# Design review: a minibinder for the S1 motif domain of RRP5

The starting design is a helical minibinder of 64 residues that lays its second and third helices against an S1 motif domain of the Drosophila melanogaster rRNA biogenesis protein RRP5.

Target sequence: DMLVMGVVKELTATALQIALPGRMFARTLVADISDAYTRVAKAAMSGDTSEYHDLTELFQLGRIVYGKAIKTEKLDTGRVSLLLSLK

Starting design: SKKSVKELADELLILLKKAKKMSPKQRRFIRAYIKNTRERPGSYKEGMKKLNEVEKYIKKALAN

Predicted complex (target, then binder):
């Protein structure tokens, strides 16, 4: 339930890469944006793109985001990354 | 001989190029989804589940 503040450092159509204090990183996936967005994104996978806007259209580099840390993962480099939920 | 998440993702990216009836927005989403899963699959089970889900939509677009 910890609220974390970060800055969007990289974007893809399906993920945000977020810089955190202490030279840590996090990411947010399409499933972690909102319930409404999850529905629209799943429709896009199956071909219904009428309401779909990917994350590069909804967020910008340098945007401040606040999220809850929901999971940690170890990257191939041995560094620790967080999964953040913006819900 | 068990296929890795990375191997399946690479195969699906190649197959995606052949999906002629897929719209540009759907293709862009699926390509990014596969690449994201390739880099960060989570567990093997989670990664394979994600790739198997998208594979069906790619295969449907091949038939069209």
């Amino acid at each position: 339930d910890m609220l974390v503040m970060g800055v969007v450092k990289e974007l893809t159509a399906t993920a945000l890469q977020i810089a955190l204090p202490g030279r840590m990183f996090a990411r947010t996936l399409v499933a972690d944006i909102s319930d409404a967005y999850t529905r629209v994104a799943k429709a896009a996978m199956s071909g219904d793109t009428s309401e779909y806007h990917d994350l590069t259209e909804l967020f910008q580099l340098g945007r401040i985001v606040y999220g809850k840390a929901i999971k940690t993962e170890k990257l191939d480099t041995g560094r620790v990354s967080l999964l953040l939920s913006l819900k | 001989s068990k296929k890795s998440v990375k191997e399946l993702a690479d195969e699906l990216l190649i197959l995606l190029k052949k999906a002629k009836k897929m719209s540009p927005k759907q293709r862009r989403f699926i390509r990014a989804y596969i690449k994201n899963t390739r880099e960060r699959p989570g567990s093997y089970k989670e990664g394979m589940k994600k790739l198997n889900e998208v594979e069906k939509y790619i295969k449907k677009a091949l038939a069209n």

Binder residues Gln26, Phe29, Ile30 and Tyr33 of helix 2 gather around target Met45, joined by Glu53 and Tyr57 of helix 3. The binder's Ala32 rests on target Thr14, its Arg40 lies near the like-charged target Arg27, and its Lys6 and Arg28 form salt bridges with target Asp76 and Asp54, respectively.

All structures and outcomes here come from computation, not measurement. Each variant is compared with the parent sequence, meaning the best design so far. Residues belong to the binder unless marked as the target's.

## 1. Ser23→Asp + Asn36→Glu

Ser23→Asp + Asn36→Glu is expected to strengthen the complex. In the loop before helix 2, Ser23 only grazes target Thr49, whereas Asp23 hydrogen-bonds to it. On helix 2, the longer Glu36 settles against target Leu29, which Asn36 merely brushes. Either mutation could be responsible, and both are carried forward.

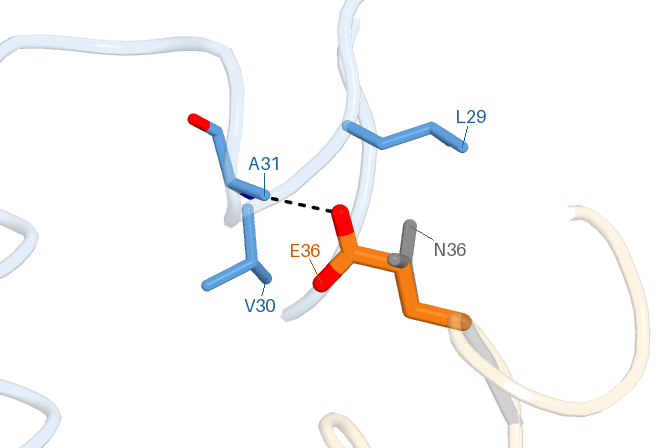
Asn36→Glu near target Leu29, Val30 and Ala31, with the old binder laid onto the new pose, the old side chain gray, the new one orange and target residues blue. The close-ups each come from a single predicted structure, whose polar contacts are dashed; the text counts only contacts that most of the models share.

## 2. Gln26→Asn + Ala32→Ile

If Gln26→Asn + Ala32→Ile is tested, it is predicted to finish far behind the parent sequence. Gln26 hydrogen-bonds to the backbone of target Met45 and Ala32 sits against target Thr14, but the variant cannot be placed reliably. Asparagine may fall short of that backbone, or isoleucine may crowd the threonine.

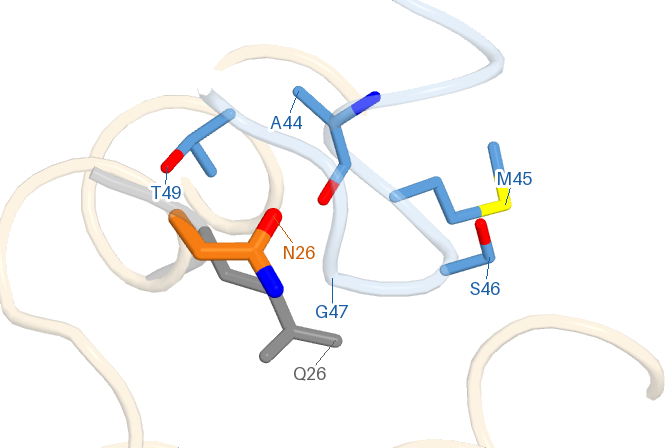
Gln26→Asn, overlaid on the earlier pose, beside target Met45, Ser46 and Gly47.

## 3. Glu36→Leu

The way I see it, Glu36→Leu is a predicted loss for binding. Leucine keeps the contact with target Leu29, and Arg40 gains a salt bridge to target Glu73, so the contacts do not explain the decline. This site may prefer a side chain with a polar tip.

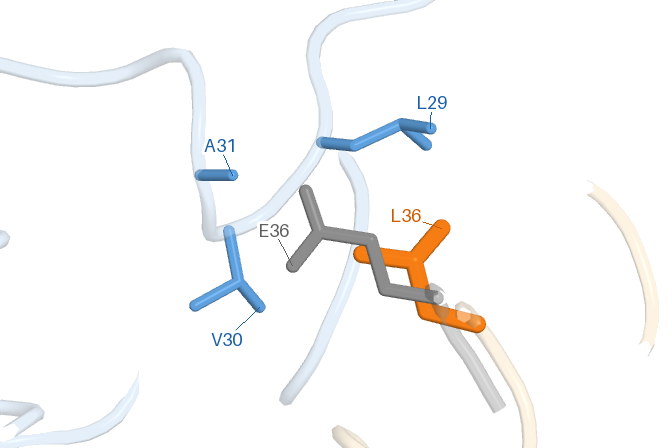
Glu36→Leu beside target Leu29, Val30 and Ala31.

## 4. Glu36→Ala

Note that Glu36→Ala is expected to weaken the complex. Alanine gives up target Leu29 and finds no lasting replacement. Together with the leucine result, this suggests that both reach and polarity matter here. Glu36 stays.

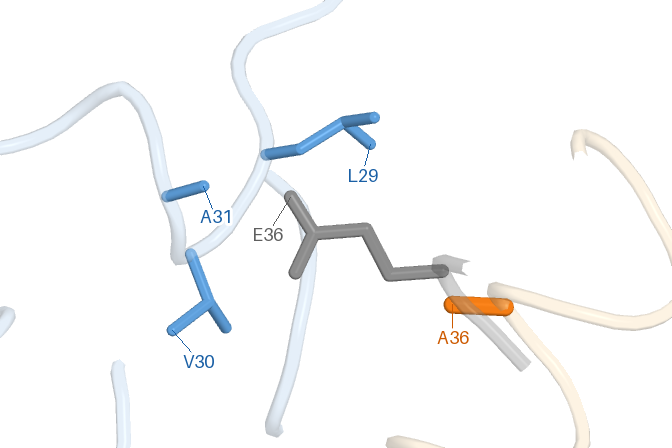
Glu36→Ala with target Leu29, Val30 and Ala31.

## 5. Phe29→Asp + Tyr57→Ala

In a test, Phe29→Asp + Tyr57→Ala is expected to trail the parent sequence badly. Phe29 nestles among target Ala41, Met45 and Tyr52, while Tyr57 covers target Met45 and Ser46. With both rings gone, no dependable binding mode emerges. Putting a carboxylate into a nonpolar patch is a likely cost, though this pair cannot apportion the blame.

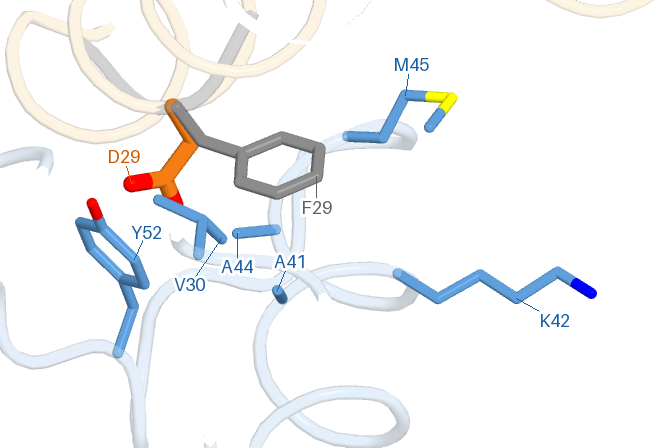
Phe29→Asp, overlaid on the earlier pose, among target Ala41, Met45 and Tyr52.

## 6. Phe29→Arg

I read Phe29→Arg as a large loss for predicted binding. Replacing the ring that meets target Ala41, Met45 and Tyr52 is enough by itself to leave the docking uncertain. Arginine is large, so the patch probably needs nonpolar surface as well as bulk.

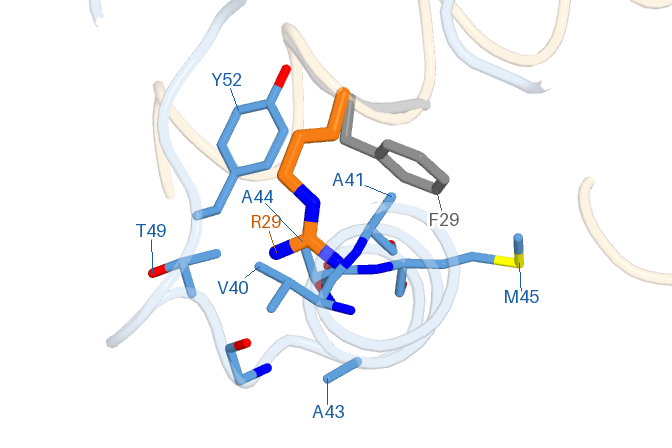
Phe29→Arg, overlaid on the earlier pose, near target Ala41, Met45, Asp48 and Tyr52.

## 7. Phe29→Glu + Glu39→Trp

Phe29→Glu + Glu39→Trp is expected to weaken the complex severely. Glu39, late in helix 2, has no stable target contact to lose, while Phe29 again surrenders its hydrophobic site to a charge. The variant has no trustworthy placement. Position 29 is the likelier cause, although the tryptophan may contribute.

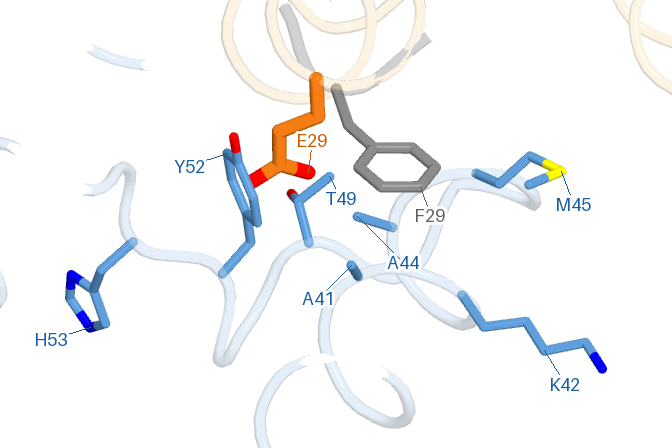
Phe29→Glu, overlaid on the earlier pose, facing target Ala41, Met45 and Tyr52.

## 8. Glu39→Asp + Val54→Lys

If tested, Glu39→Asp + Val54→Lys is predicted to fall far short of the parent sequence. The first mutation shortens a side chain with no regular target partner. The second puts a long, charged residue where Val54 of helix 3 touches target Met45. The model no longer settles on a complex, plausibly because the methionine's nonpolar surroundings are disturbed, but neither mutation is isolated.

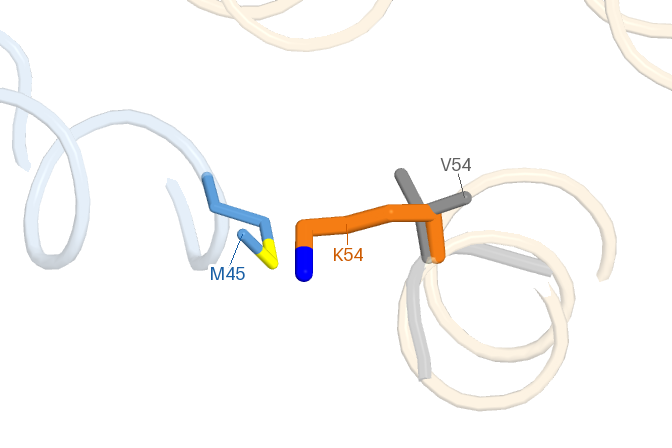
Val54→Lys, overlaid on the earlier pose, next to target Met45.

## 9. Lys35→Ile

To my eye, Lys35→Ile is a loss for modelled binding. Neither side chain at this helix 2 position holds a target contact, and Lys25 even gains one with target Tyr52. The contacts leave this result unexplained.

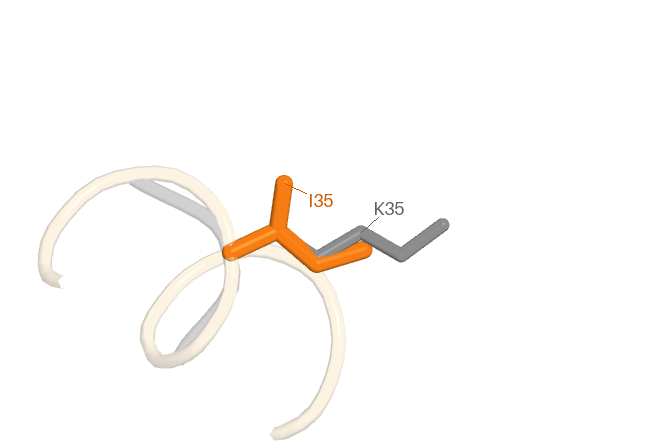
Lys35→Ile, with the old binder laid onto the new pose and no target residue close enough to draw.

## 10. Arg28→Trp

Note that Arg28→Trp is expected to weaken the complex greatly. In the parent sequence, Arg28 on helix 2 forms a salt bridge with target Asp54. The variant lacks a credible docked arrangement, perhaps because tryptophan cannot supply the charge or because its rigid ring fits poorly.

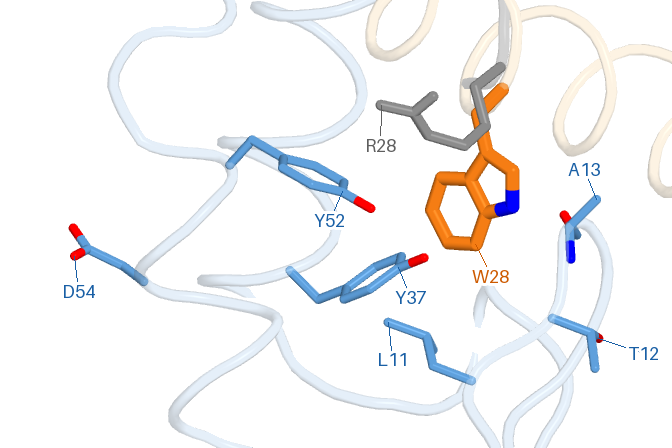
Arg28→Trp near target Tyr37, Tyr52 and Asp54.

## 11. Ala32→Pro

Put to the test, Ala32→Pro is predicted to come out about level with the parent sequence. Proline leans on target Thr14 as alanine does, and Arg40 picks up a salt bridge to target Glu73. Proline usually strains a helix, but its compact ring appears to be tolerated here. The mutation is not kept.

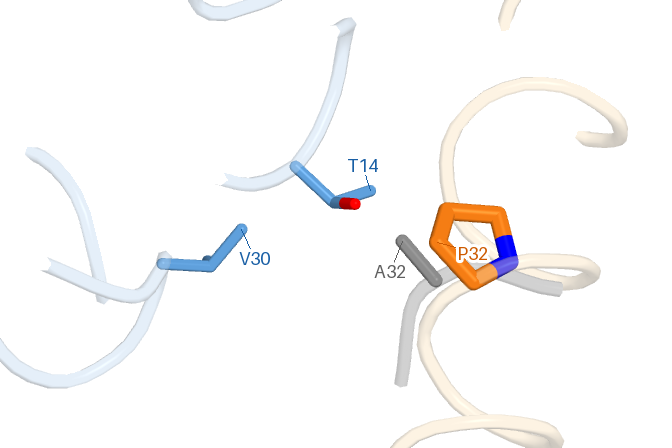
Ala32→Pro beside target Thr14 and Val30.

## 12. Glu36→Phe + Glu39→Phe

As I see it, Glu36→Phe + Glu39→Phe is a heavy predicted loss for binding. Of the original residues, only Glu36 steadily touches the target, at its Leu29, and the variant cannot be docked with confidence. The result agrees with position 36 disfavoring hydrophobic residues, though the ring at 39 may share responsibility.

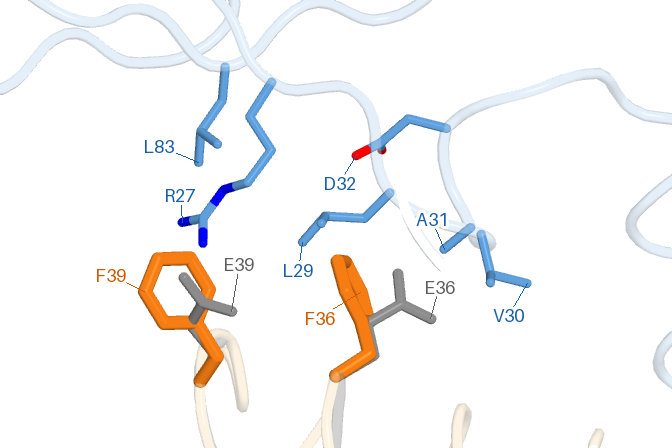
Glu36→Phe + Glu39→Phe, overlaid on the earlier pose, near target Arg27, Leu29 and Leu83.

## 13. Gln26→Leu

Gln26→Leu is expected to leave the complex much weaker. Glutamine lies against target Met45 and Gly47 and hydrogen-bonds to the methionine's backbone. Leucine has similar bulk but no amide, and it yields no convincing pose. That hydrogen bond probably helps fix helix 2 in place.

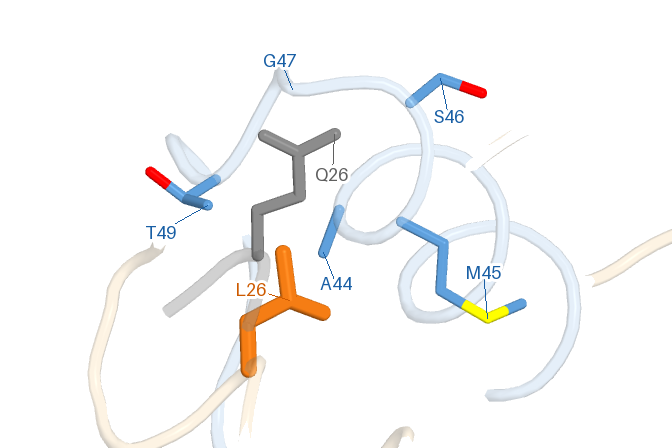
Gln26→Leu beside target Met45, Gly47 and Thr49.

## 14. Ala32→Asp

If Ala32→Asp is tested, it is predicted to come out ahead of the parent sequence. Aspartate preserves alanine's contact with target Thr14, extends to target Ala13 and hydrogen-bonds to that residue's backbone. A short carboxylate seems well suited to the backbone NH groups of this target loop. Asp32 is carried forward.

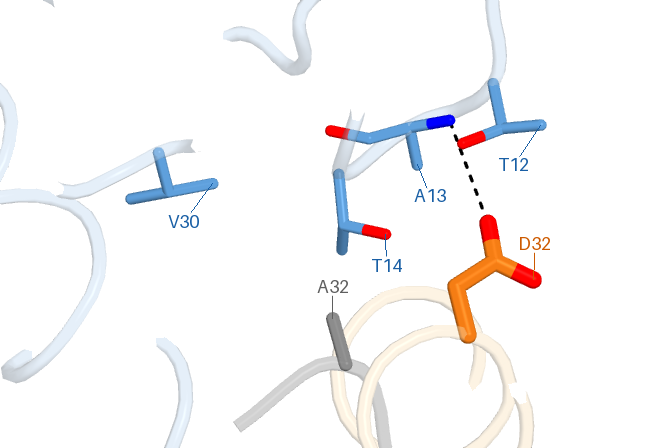
Ala32→Asp with target Thr12, Ala13 and Thr14.

## 15. Arg40→Trp

I take Arg40→Trp to be a loss for predicted binding. Arg40, in the loop after helix 2, lies against target Arg27 despite their shared charge. Tryptophan rests on target Leu29 instead, and Asp32 loses its hydrogen bond to target Ala13. Relieving the repulsion apparently does not repay these disturbances.

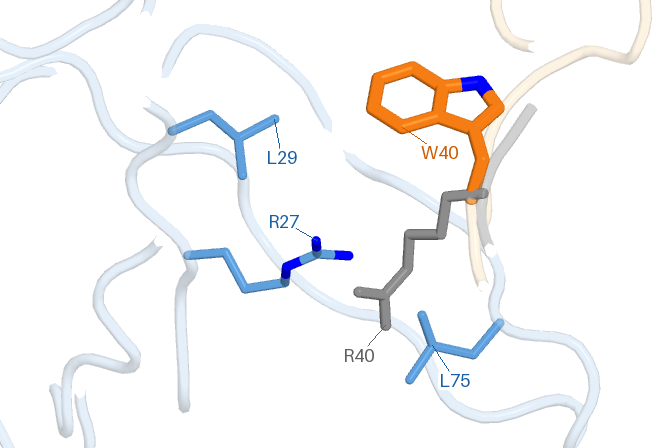
Arg40→Trp near target Arg27, Leu29 and Leu75.

## 16. Glu36→Arg + Tyr57→Asn

Note that Glu36→Arg + Tyr57→Asn is expected to strengthen the complex. In the current parent sequence, Glu36 touches target Leu29 and forms a salt bridge with target Arg27. Arg36 trades these for contact with target Ala15, while Asn57 meets target Met45 and Ser46 as the tyrosine does.

Meanwhile, Asp32 gains hydrogen bonds to target Thr12 and to both the side chain and backbone of target Thr14. Better seating against this loop may explain the gain, but neither mutation can claim it alone. Both are kept.

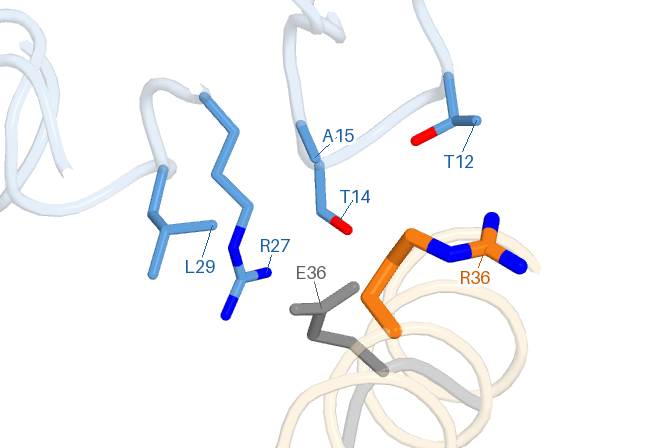
Glu36→Arg among target Thr12, Ala15, Arg27 and Leu29.

## 17. Lys50→Arg

In a test, Lys50→Arg is expected to outperform the parent sequence. Both residues, on helix 3, only skim target Leu29. The benefit may be indirect, since a backbone hydrogen bond appears between Arg36 and target Arg27. Arg50 joins the parent sequence.

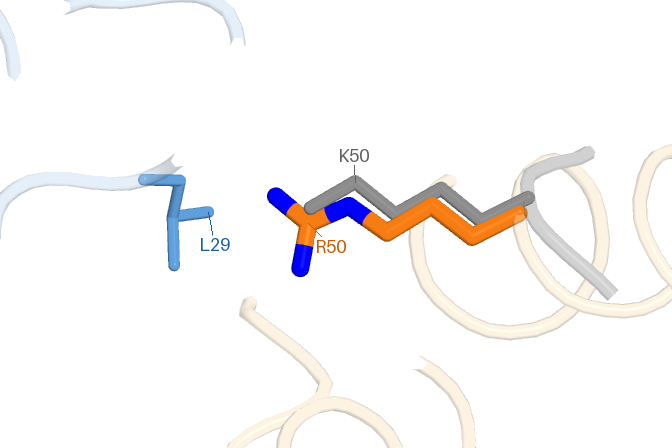
Lys50→Arg near target Leu29.

## 18. Asp32→Glu + Tyr33→Phe

The way I see it, Asp32→Glu + Tyr33→Phe is a major predicted loss for binding. Glu32 still touches target Thr14 but forfeits the hydrogen bonds to target Thr12, Ala13 and Thr14. Phe33 keeps target Met45 and loses target Thr14. Phe29 also slips from target Thr14 and Val30, and Arg36 from target Thr12, although Lys25 gains a hydrogen bond to the backbone of target Tyr52. Glutamate may be too long for the loop, and the missing tyrosine hydroxyl could matter too.

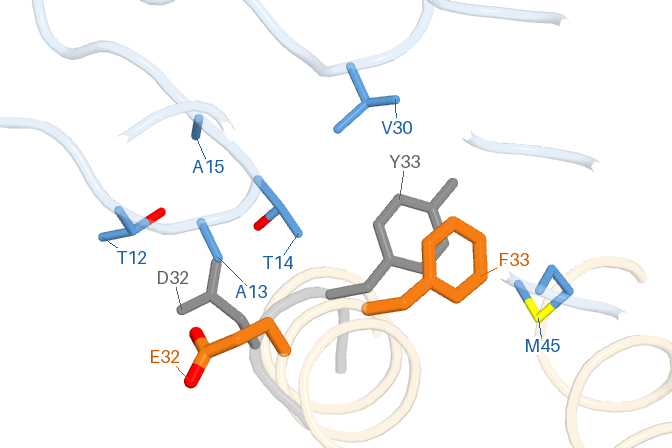
Asp32→Glu + Tyr33→Phe with target Thr12, Ala13, Thr14 and Met45.

## 19. Gly42→Lys

Gly42→Lys is expected to weaken the complex sharply. The loop glycine lightly brushes target Glu73, while lysine finds no lasting partner. Farther away, Phe29 loses target Val30, Tyr33 loses target Thr14 and Arg36 loses target Thr12. Glycine may allow a backbone turn that keeps helix 2 seated, and it is retained.

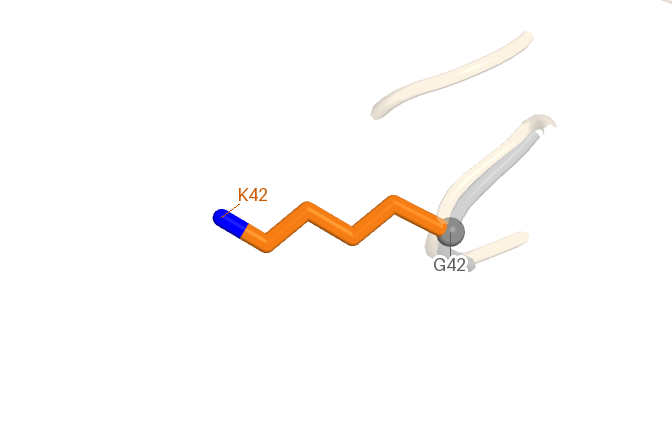
Gly42→Lys, with the old binder laid onto the new pose and no target residue near enough to show.

## The best design and what the target wants

Best design: SKKSVKELADELLILLKKAKKMDPKQRRFIRDYIKRTRERPGSYKEGMKRLNEVEKNIKKALAN

This sequence carries Ser23→Asp + Ala32→Asp + Asn36→Arg + Lys50→Arg + Tyr57→Asn. It is predicted to bind far better than the starting design, and its interface is modelled with confidence.

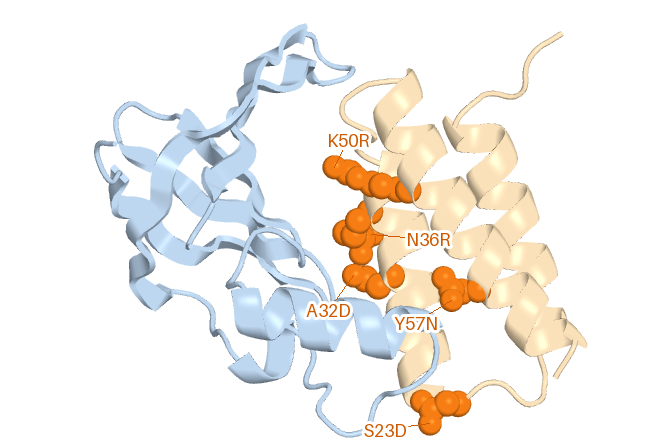
The whole final complex, with the target pale blue, the binder pale orange and side chains that differ from the start as orange spheres.

The predictions favor a hydrophobic center around target Met45, with Phe29 reaching target Ala41 and Tyr52, and Ile30, Tyr33 and Val54 alongside. Polar anchors flank it. On one side, the Gln26 amide bonds to the backbone of target Met45, and Asp23 to target Thr49. On the other, the short carboxylate of Asp32 engages target Thr12, Ala13 and Thr14.

Around these, the predictions favor a long polar residue at 36, with the best result from arginine paired with Asn57. They also favor arginine at 28, 40 and 50, lysine at 35 and glycine at 42, even though several of these make no firm target contact in the final model.

They disfavor charge at 29, loss of glutamine at 26, and hydrophobic replacements for the charged residues around the rim. Lysine at 54 and glutamate at 32 also look risky, although each is seen only alongside another mutation.